The target is the SprT-like domain-containing protein from Thermodesulfobacteriales.

Target sequence: MLPCPHILAETSALAEELVFEHYGLSSRLLRSLQYEARFLREGWPFPEEALAVLVRGQRPRGPEPYCIFFPYGRPLPCSRAFLPALMLYIFTHELVHMVRFVRYEVPYHLRMEKREEEEIRVHAKAREILSPLAHWPGLAETLERFDRIYLRKRS

Starting minibinder sequence: MLPYVAFLYYDEELGVEVIAVVKPNEEEDLLEATVTIFPEGPLSEERKEELRKELKEFVKKEFPGYPLKIIVRFVNDEDDEDEEVVNN

Computed backbone of the complex, before any changes:
């Protein structure tokens, strides 16, 4: 299901509110925090299975900008009815990553062997942040879907 | 969905955007860095070579102590791919 700009804007705004309030971010940090969401039109360099990717940009001075990349023109793996819940989850997940980097809870250049554990932590936090909205159409099902991806590992 | 490690760089003078993605290569027991360059317009071969050199050094600096396979490619120029393997 292809996301439209309207759903993108609404779900990103809600995810921002939920994540930033959960962490109690100061007005100073909020003013310095810079990120954008972009569709990458061609030459997708990330893993094919990735629905979105958060990347920290390089900058000579000032705060480092963050970007959330989405594949351009690639349908999301959900029905129309579940699209808002999936987008909300995706943004919440990526914003949790960003906040953890900005607060120095984890280094951006995390060792390769520890990255799977970080994904599990970020998913668990996203689930916690979104749990008050479990009645939201499709959200409980979406959270269970990502539970199977992140928490059902058998090793 | 965070990749293993990714970097974003924009060079305003050359009109290029660069995304580097670093992941383990289990078969070769090294880190594989794929550096993808998105030019806004055509680049001379001299400029391409300068970019390859600069970006390889960037990757080496970011991953000290890791054996690396560095692949540099330009979007929409599949024949323009360069590979270097280095003990870093």
């Amino acid at each position: 299901m292809l996301p439209c700009p309207h759903i993108l804007a609404e779900t990103s705004a809600l995810a921002e509110e939920l994540v930033f309030e959960h962490y109690g971010l100061s007005s100073r940090l909020l003013r310095s925090l810079q990120y954008e969401a972009r569709f990458l039109r061609e030459g997708w360099p990330f893993p094919e299975e990735a629905l979105a990717v958060l990347v920290r940009g390089q900058r000579p001075r000032g705060p480092e900008p963050y970007c959330i990349f989405f594949p351009y023109g690639r349908p999301l793996p959900c029905s129309r009815a579940f699209l808002p819940a999936l987008m909300l989850y995706i943004f919440t997940h990526e914003l949790v990553h960003m906040v953890r980097f900005v607060r120095y809870e984890v280094p951006y250049h995390l060792r390769m062997e520890k990255r799977e554990e970080e994904e599990i932590r970020v998913h668990a936090k996203a689930r916690e942040i979104l749990s008050p909205l479990a009645h939201w159409p499709g959200l409980a099902e979406t959270l269970e879907r990502f539970d199977r991806i992140y928490l059902r590992k058998r090793s | 969905m965070l990749p293993y490690v990714a970097f974003l760089y924009y060079d305003e003078e050359l009109g290029v955007e660069v995304i580097a993605v670093v992941k383990p290569n289990e078969e070769e027991d090294l880190l594989e860095a794929t550096v993808t360059i998105f030019p806004e317009g055509p680049l001379s071969e001299e400029r391409k070579e300068e970019l390859r050199k600069e970006l390889k050094e960037f990757v080496k600096k970011e991953f000290p102590g890791y054996p690396l396979k560095i692949i540099v490619r330009f979007v929409n120029d599949e024949d323009d791919e360069d590979e270097e393997v280095v003990n870093n």

All structures here are computed, and each effect reflects how a model rates the predicted interface, not a measurement.

The first candidate, P3D in the binder's N-terminal loop, is predicted to be advantageous. The model cannot place the starting design on the target with any confidence, but it does place this one, with the aspartate against target M112. Removing proline frees the backbone and adding aspartate brings a charge, so either could be helping the loop settle. P3D becomes the running best.

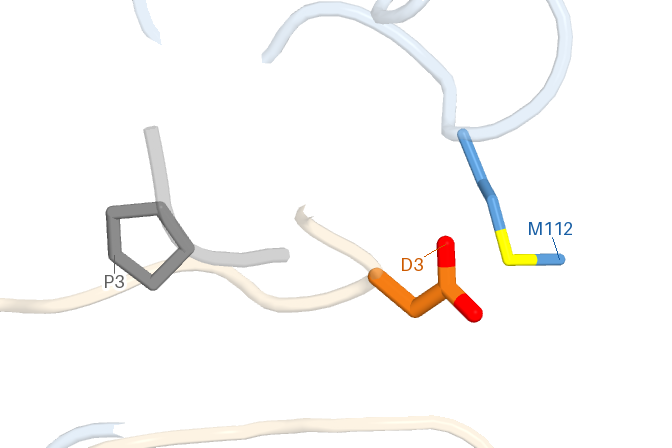
P3D beside target M112, with the old binder laid onto the new pose, the old side chain in gray, the new one in orange and the target in blue. Throughout, dashed lines are the polar contacts of just the one model drawn; the text counts only contacts that most of the models share.

V75K, in a loop after the binder's fourth strand, scores below the running best and is dropped. The valine only grazes target E42 and G43, and with lysine there is no longer a reliable binding mode. A lysine near a glutamate looks attractive on paper, and such light contacts do not explain the loss.

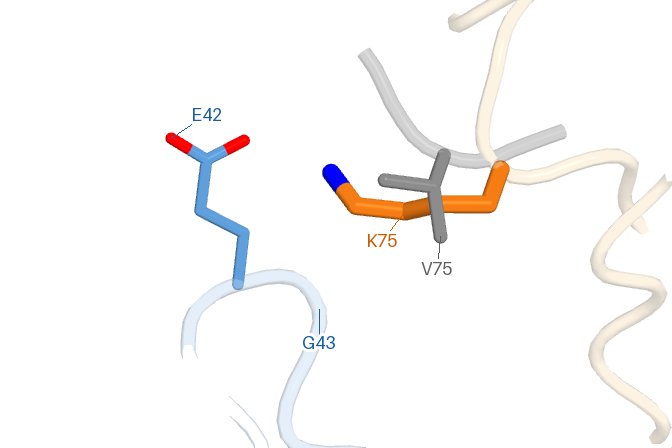
V75K with target E42 and G43.

For A6G, in the first strand, the predicted effect is negative. Binder A6 rests its methyl group on target V55 and makes a backbone hydrogen bond to target Y108, whereas the glycine variant has no dependable placement. Glycine probably costs both a small hydrophobic contact and some of the stiffness that holds the strand in shape. Alanine stays.

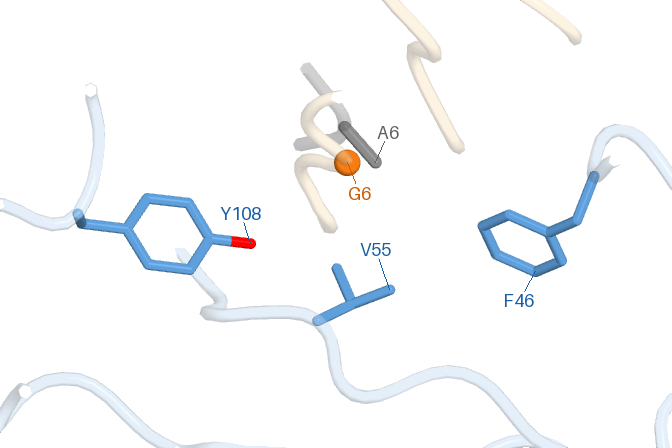
A6G among target F46, V55 and Y108.

N76R, in the loop beyond the fourth strand, is predicted to be tolerated, scoring about level with the running best. The asparagine hydrogen bonds to target E42, and the arginine lies against the same glutamate and forms a salt bridge. One polar interaction seems simply to replace another, and the substitution is not carried forward.

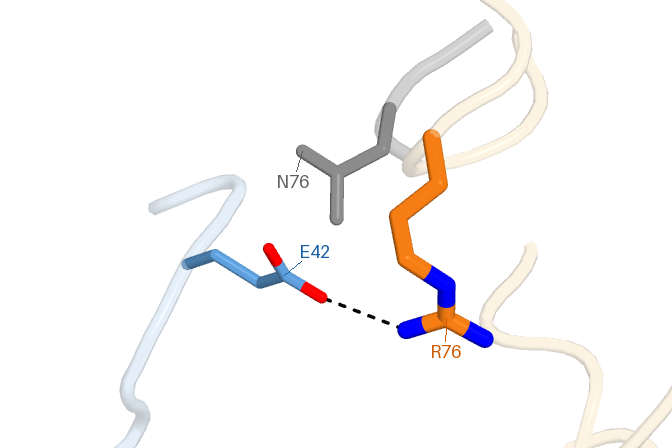
N76R next to target E42.

D3L+E17F+I19V+F38K, spanning the N-terminal loop and the second and third strands, is predicted to be severely damaging. In the running best, binder D3 touches target M112, and binder E17 forms a salt bridge with target R38. Binder I19 sits on the target's P45, F46 and F69, while binder F38 covers its L40 and G43. The variant has no convincing docked arrangement. It removes a charge pair, shortens a hydrophobic side chain and puts a charge where a ring met leucine, any of which could contribute. None is kept.

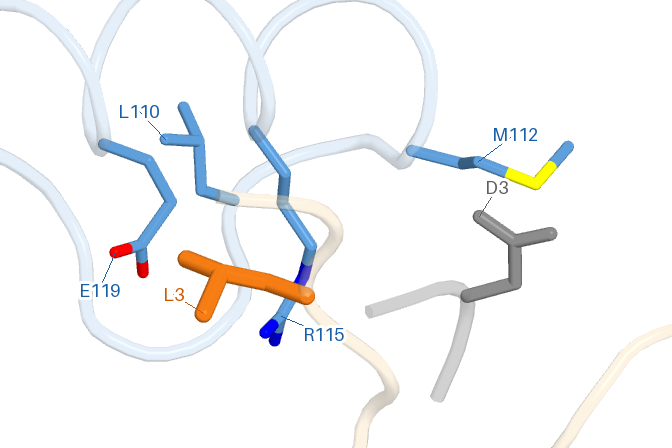
D3L, with the variant laid onto the earlier design's pose, near target L110, M112, R115 and E119.

The candidate A6Q+F7N+V21R+R73Y, with changes in the first, second and fourth strands, underperforms in silico and is set aside. Beforehand, binder A6 meets target V55, binder F7 meets target H109, binder V21 lies on target P45 and F46, and binder R73 hydrogen bonds to the backbone of target G43. Afterwards the model is unsure where the binder goes. Turning three nonpolar contact residues polar is a plausible cause, though the four effects cannot be separated.

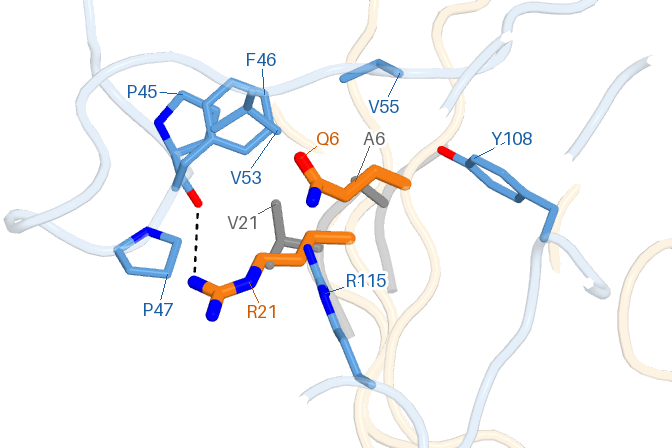
A6Q and V21R with target residues including P45, F46, V55 and Y108.

L8T+F58W, pairing a first-strand substitution with one in the first helix, scores far above the running best and replaces it. Threonine preserves the backbone hydrogen bonds to target R56 and Q58, which join the two proteins strand to strand, while its packing shifts from target G57 and F69 to V55. Tryptophan lies against target Q58, which the phenylalanine hardly reached.

The N-terminal loop also engages more fully: binder D3 adds contact with target E113 and a hydrogen bond to the backbone of target R115, and binder Y4 pairs its backbone with that of target R111. A beta-branched residue may steady the strand, and the larger ring may bridge the gap to the target, but neither can be credited alone.

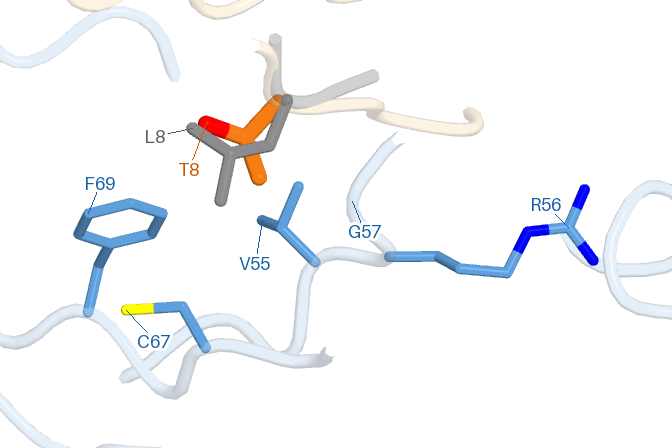
L8T facing target V55, R56, G57, C67 and F69.

With E62K in the first helix, the design is much less likely to bind, by the model. The glutamate hydrogen bonds to target H109, and the lysine gives this up to lie against target Q58. The contacts just gained by binder D3 and Y4 vanish too. This suggests that the glutamate helps hold the binder in an orientation that lets its N-terminal loop engage, and it is retained.

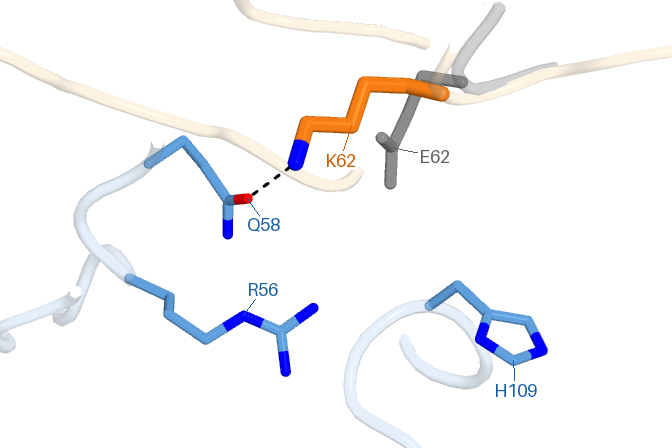
E62K with target R56, Q58 and H109.

The predicted effect of D3I+Y4F, both in the N-terminal loop, is strongly negative. Isoleucine touches target M112, R115 and E116 but lacks the aspartate's hydrogen bond to the R115 backbone. Phenylalanine stays on target P47 and reaches V53, yet loses the backbone hydrogen bonds that the tyrosine made to target R111 and R115. Binder M1 and L2 pick up contacts while binder V5 and F63 shed some. The loop appears to rearrange, with extra packing a poor exchange for directional polar bonds, and the pair is discarded.

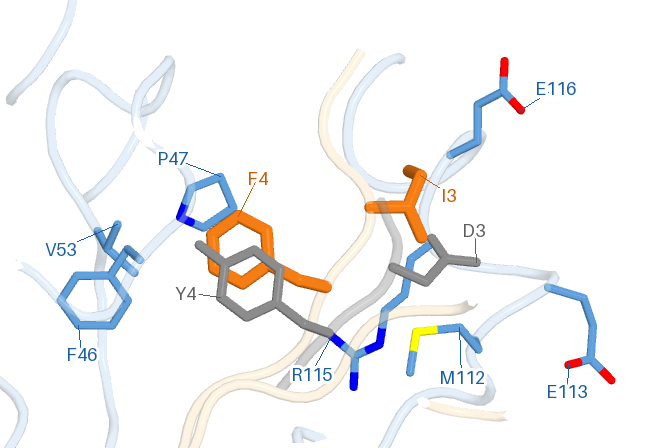
D3I and Y4F amid target residues including P47, V53, M112, R115 and E116.

Y4I+T8Y+E17D+V75Q, touching two loops and the first two strands, falls far below the running best and is not adopted. No trustworthy complex emerges, so only the old contacts offer clues. Binder Y4 lies on target F46, P47 and R115, binder T8 on target V55, and binder V75 on target E42. Tyrosine may be too bulky at the strand pairing, and aspartate may be too short to maintain binder E17's salt bridge with target R38, but both ideas are conjecture.

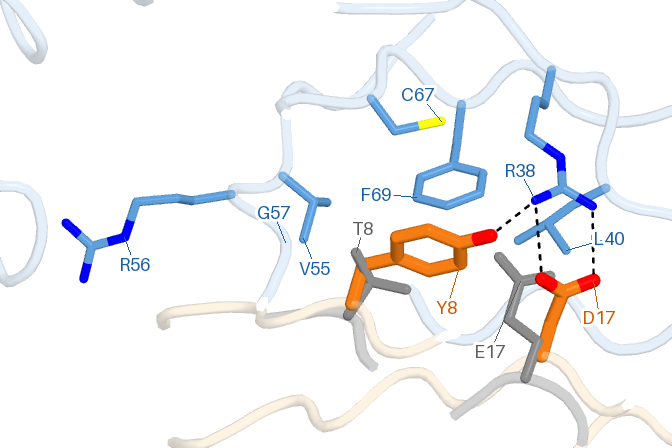
T8Y and E17D with target residues including R38, L40, V55 and F69.

F7Y, in the first strand, is predicted to be damaging. The phenylalanine nestles against target Q58, Y108 and H109. Tyrosine holds on to the first two and hydrogen bonds to the histidine, and binder M1 gains contacts with target E119 and Y150. The contacts do not readily account for the decline, which shows that a new hydrogen bond need not be a net gain. Phenylalanine remains.

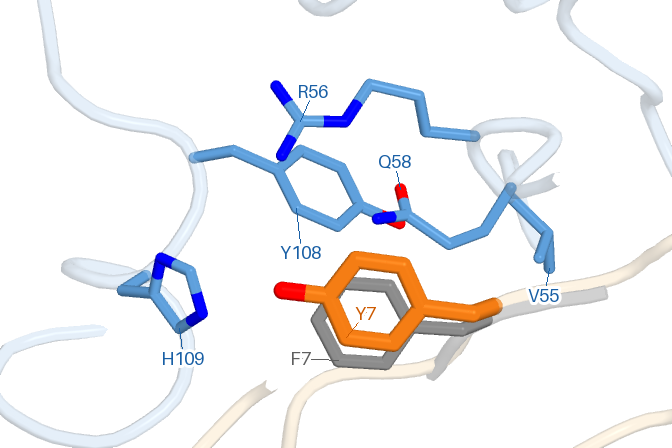
F7Y surrounded by target V55, R56, Q58, Y108 and H109.

E32N, in the third strand, underperforms the running best in silico and is left behind. Neither residue makes consistent contact with the target, so the interface offers no direct explanation.

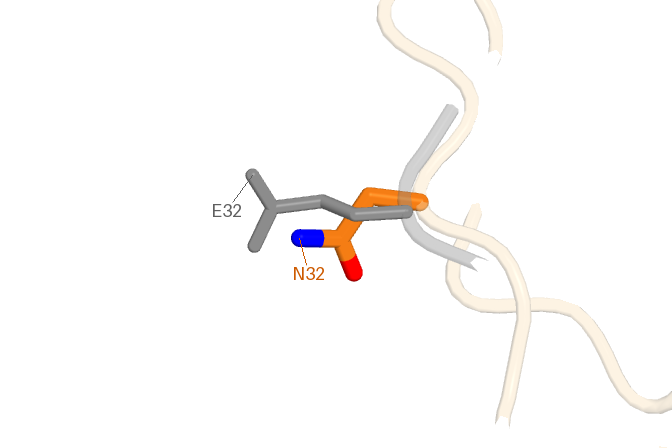
E32N, with no target residue near enough to be drawn.

V5L, in the first strand, makes the design less likely to bind, by the model. Valine fits among target Y108, H109, R111 and M112, and leucine loses R111 from that set. Also gone are binder Y4's backbone bond to target R111, binder D3's contact with target E113 and binder F63's with target H109. The longer side chain may nudge the binder away from this helical part of the target, so that even a conservative change spreads. Valine is kept.

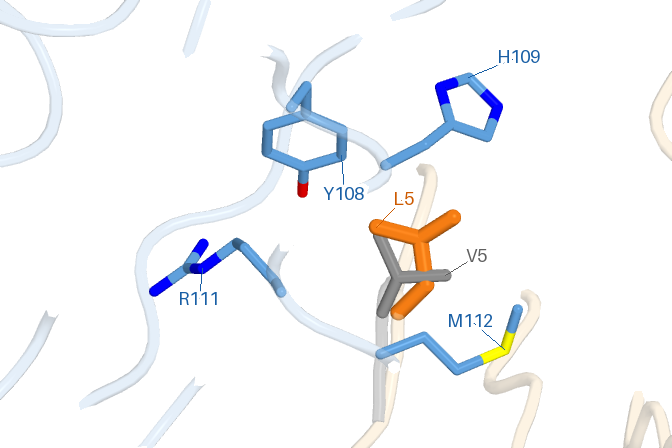
V5L against target Y108, H109, R111 and M112.

A6F+F7I+T8Y+W58F, altering the first strand and first helix, is predicted to be highly damaging. The new rings at binder positions 6 and 8 find more to touch, including target F46, P47 and V53 for the first and target G57 and F69 for the second. However, the backbone hydrogen bonds to target Y108 and R56 disappear, binder I7 reaches neither target Y108 nor H109, and binder D3 and Y4 lose hydrogen bonds. The bulkier strand probably cannot seat its backbone as closely. The running best is unchanged.

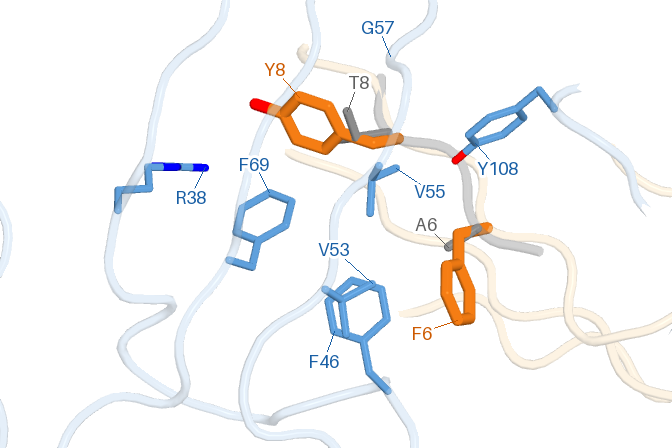
A6F and T8Y with target residues including F46, V53, V55, G57 and F69.

M1G+L2S+T8I+G15P, three loop substitutions and one in the first strand, outperforms the running best in silico, and all four are carried forward. Isoleucine keeps the contact with target V55 and the backbone bonds to target R56 and Q58, and it also reaches target F69. Binder Y10 now lies along target G57 and R59 and adds a backbone bond to target Q58, extending the strand pairing.

Glycine gives up the methionine's contacts with target P47 and E49, and binder P24 leaves target M112. Binder position 2 still only brushes target R115, and position 15 has no persistent partner. Isoleucine, beta-branched like threonine and hydrophobic like leucine, is a tempting explanation, but the loop changes may contribute as well.

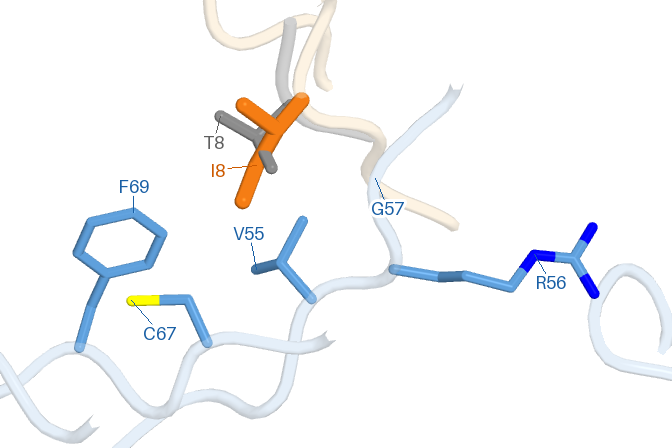
T8I opposite target V55, R56, G57, C67 and F69.

Y9I, in the first strand, is predicted to be tolerated, with essentially no change, and is not taken up. Either side chain makes only glancing contact with target Q58. Binder W58 loses a hydrogen bond to that glutamine, which suggests that this particular bond matters little.

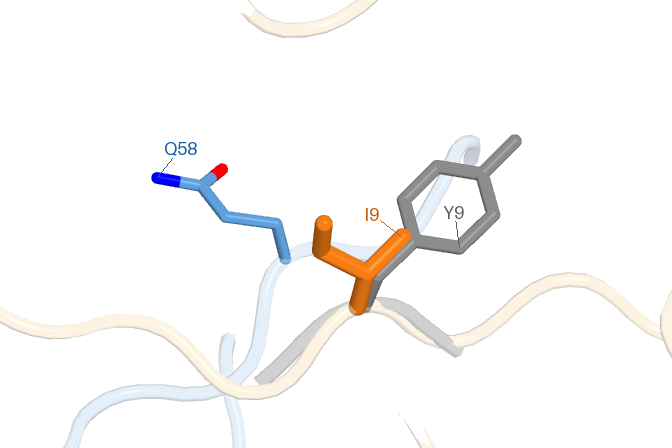
Y9I beside target Q58.

The best design overall is therefore M1G+L2S+P3D+L8I+G15P+F58W relative to the start. It scores far above the starting design, and its interface is predicted with confidence.

Final sequence: GSDYVAFIYYDEELPVEVIAVVKPNEEEDLLEATVTIFPEGPLSEERKEELRKELKEWVKKEFPGYPLKIIVRFVNDEDDEDEEVVNN

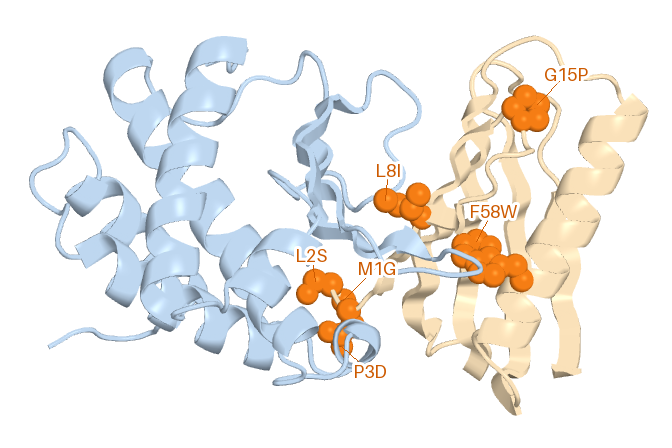
The whole final complex, with the target in pale blue, the binder in pale orange and the side chains that differ from the start as orange spheres.

What the predictions favor against this target is a binder strand that pairs its backbone with target R56 and Q58 and carries closely fitting side chains. On the binder, that means valine at 5, alanine at 6, phenylalanine at 7 and, on the evidence of combined substitutions, a beta-branched residue such as isoleucine at 8, with Y10 continuing the pairing. Ahead of the strand, binder D3 and Y4 supply hydrogen bonds to target R115 and R111. From the helix, the model prefers glutamate at 62 for target H109, and the best design sets tryptophan at 58 against target Q58.

Less directly tested are the binder's nonpolar I19 and V21 over the target patch formed by P45, F46 and F69, its F38 on target L40, and its E17 paired with target R38. Every combination that alters them fares worse. The predictions argue against glycine at 6, leucine at 5, tyrosine at 7 and lysine at 62 or 75, and against combinations that put large rings at 6 or 8. Above all, they disfavor added hydrophobic contact that comes at the expense of the hydrogen bonds seating the first strand and the loop before it.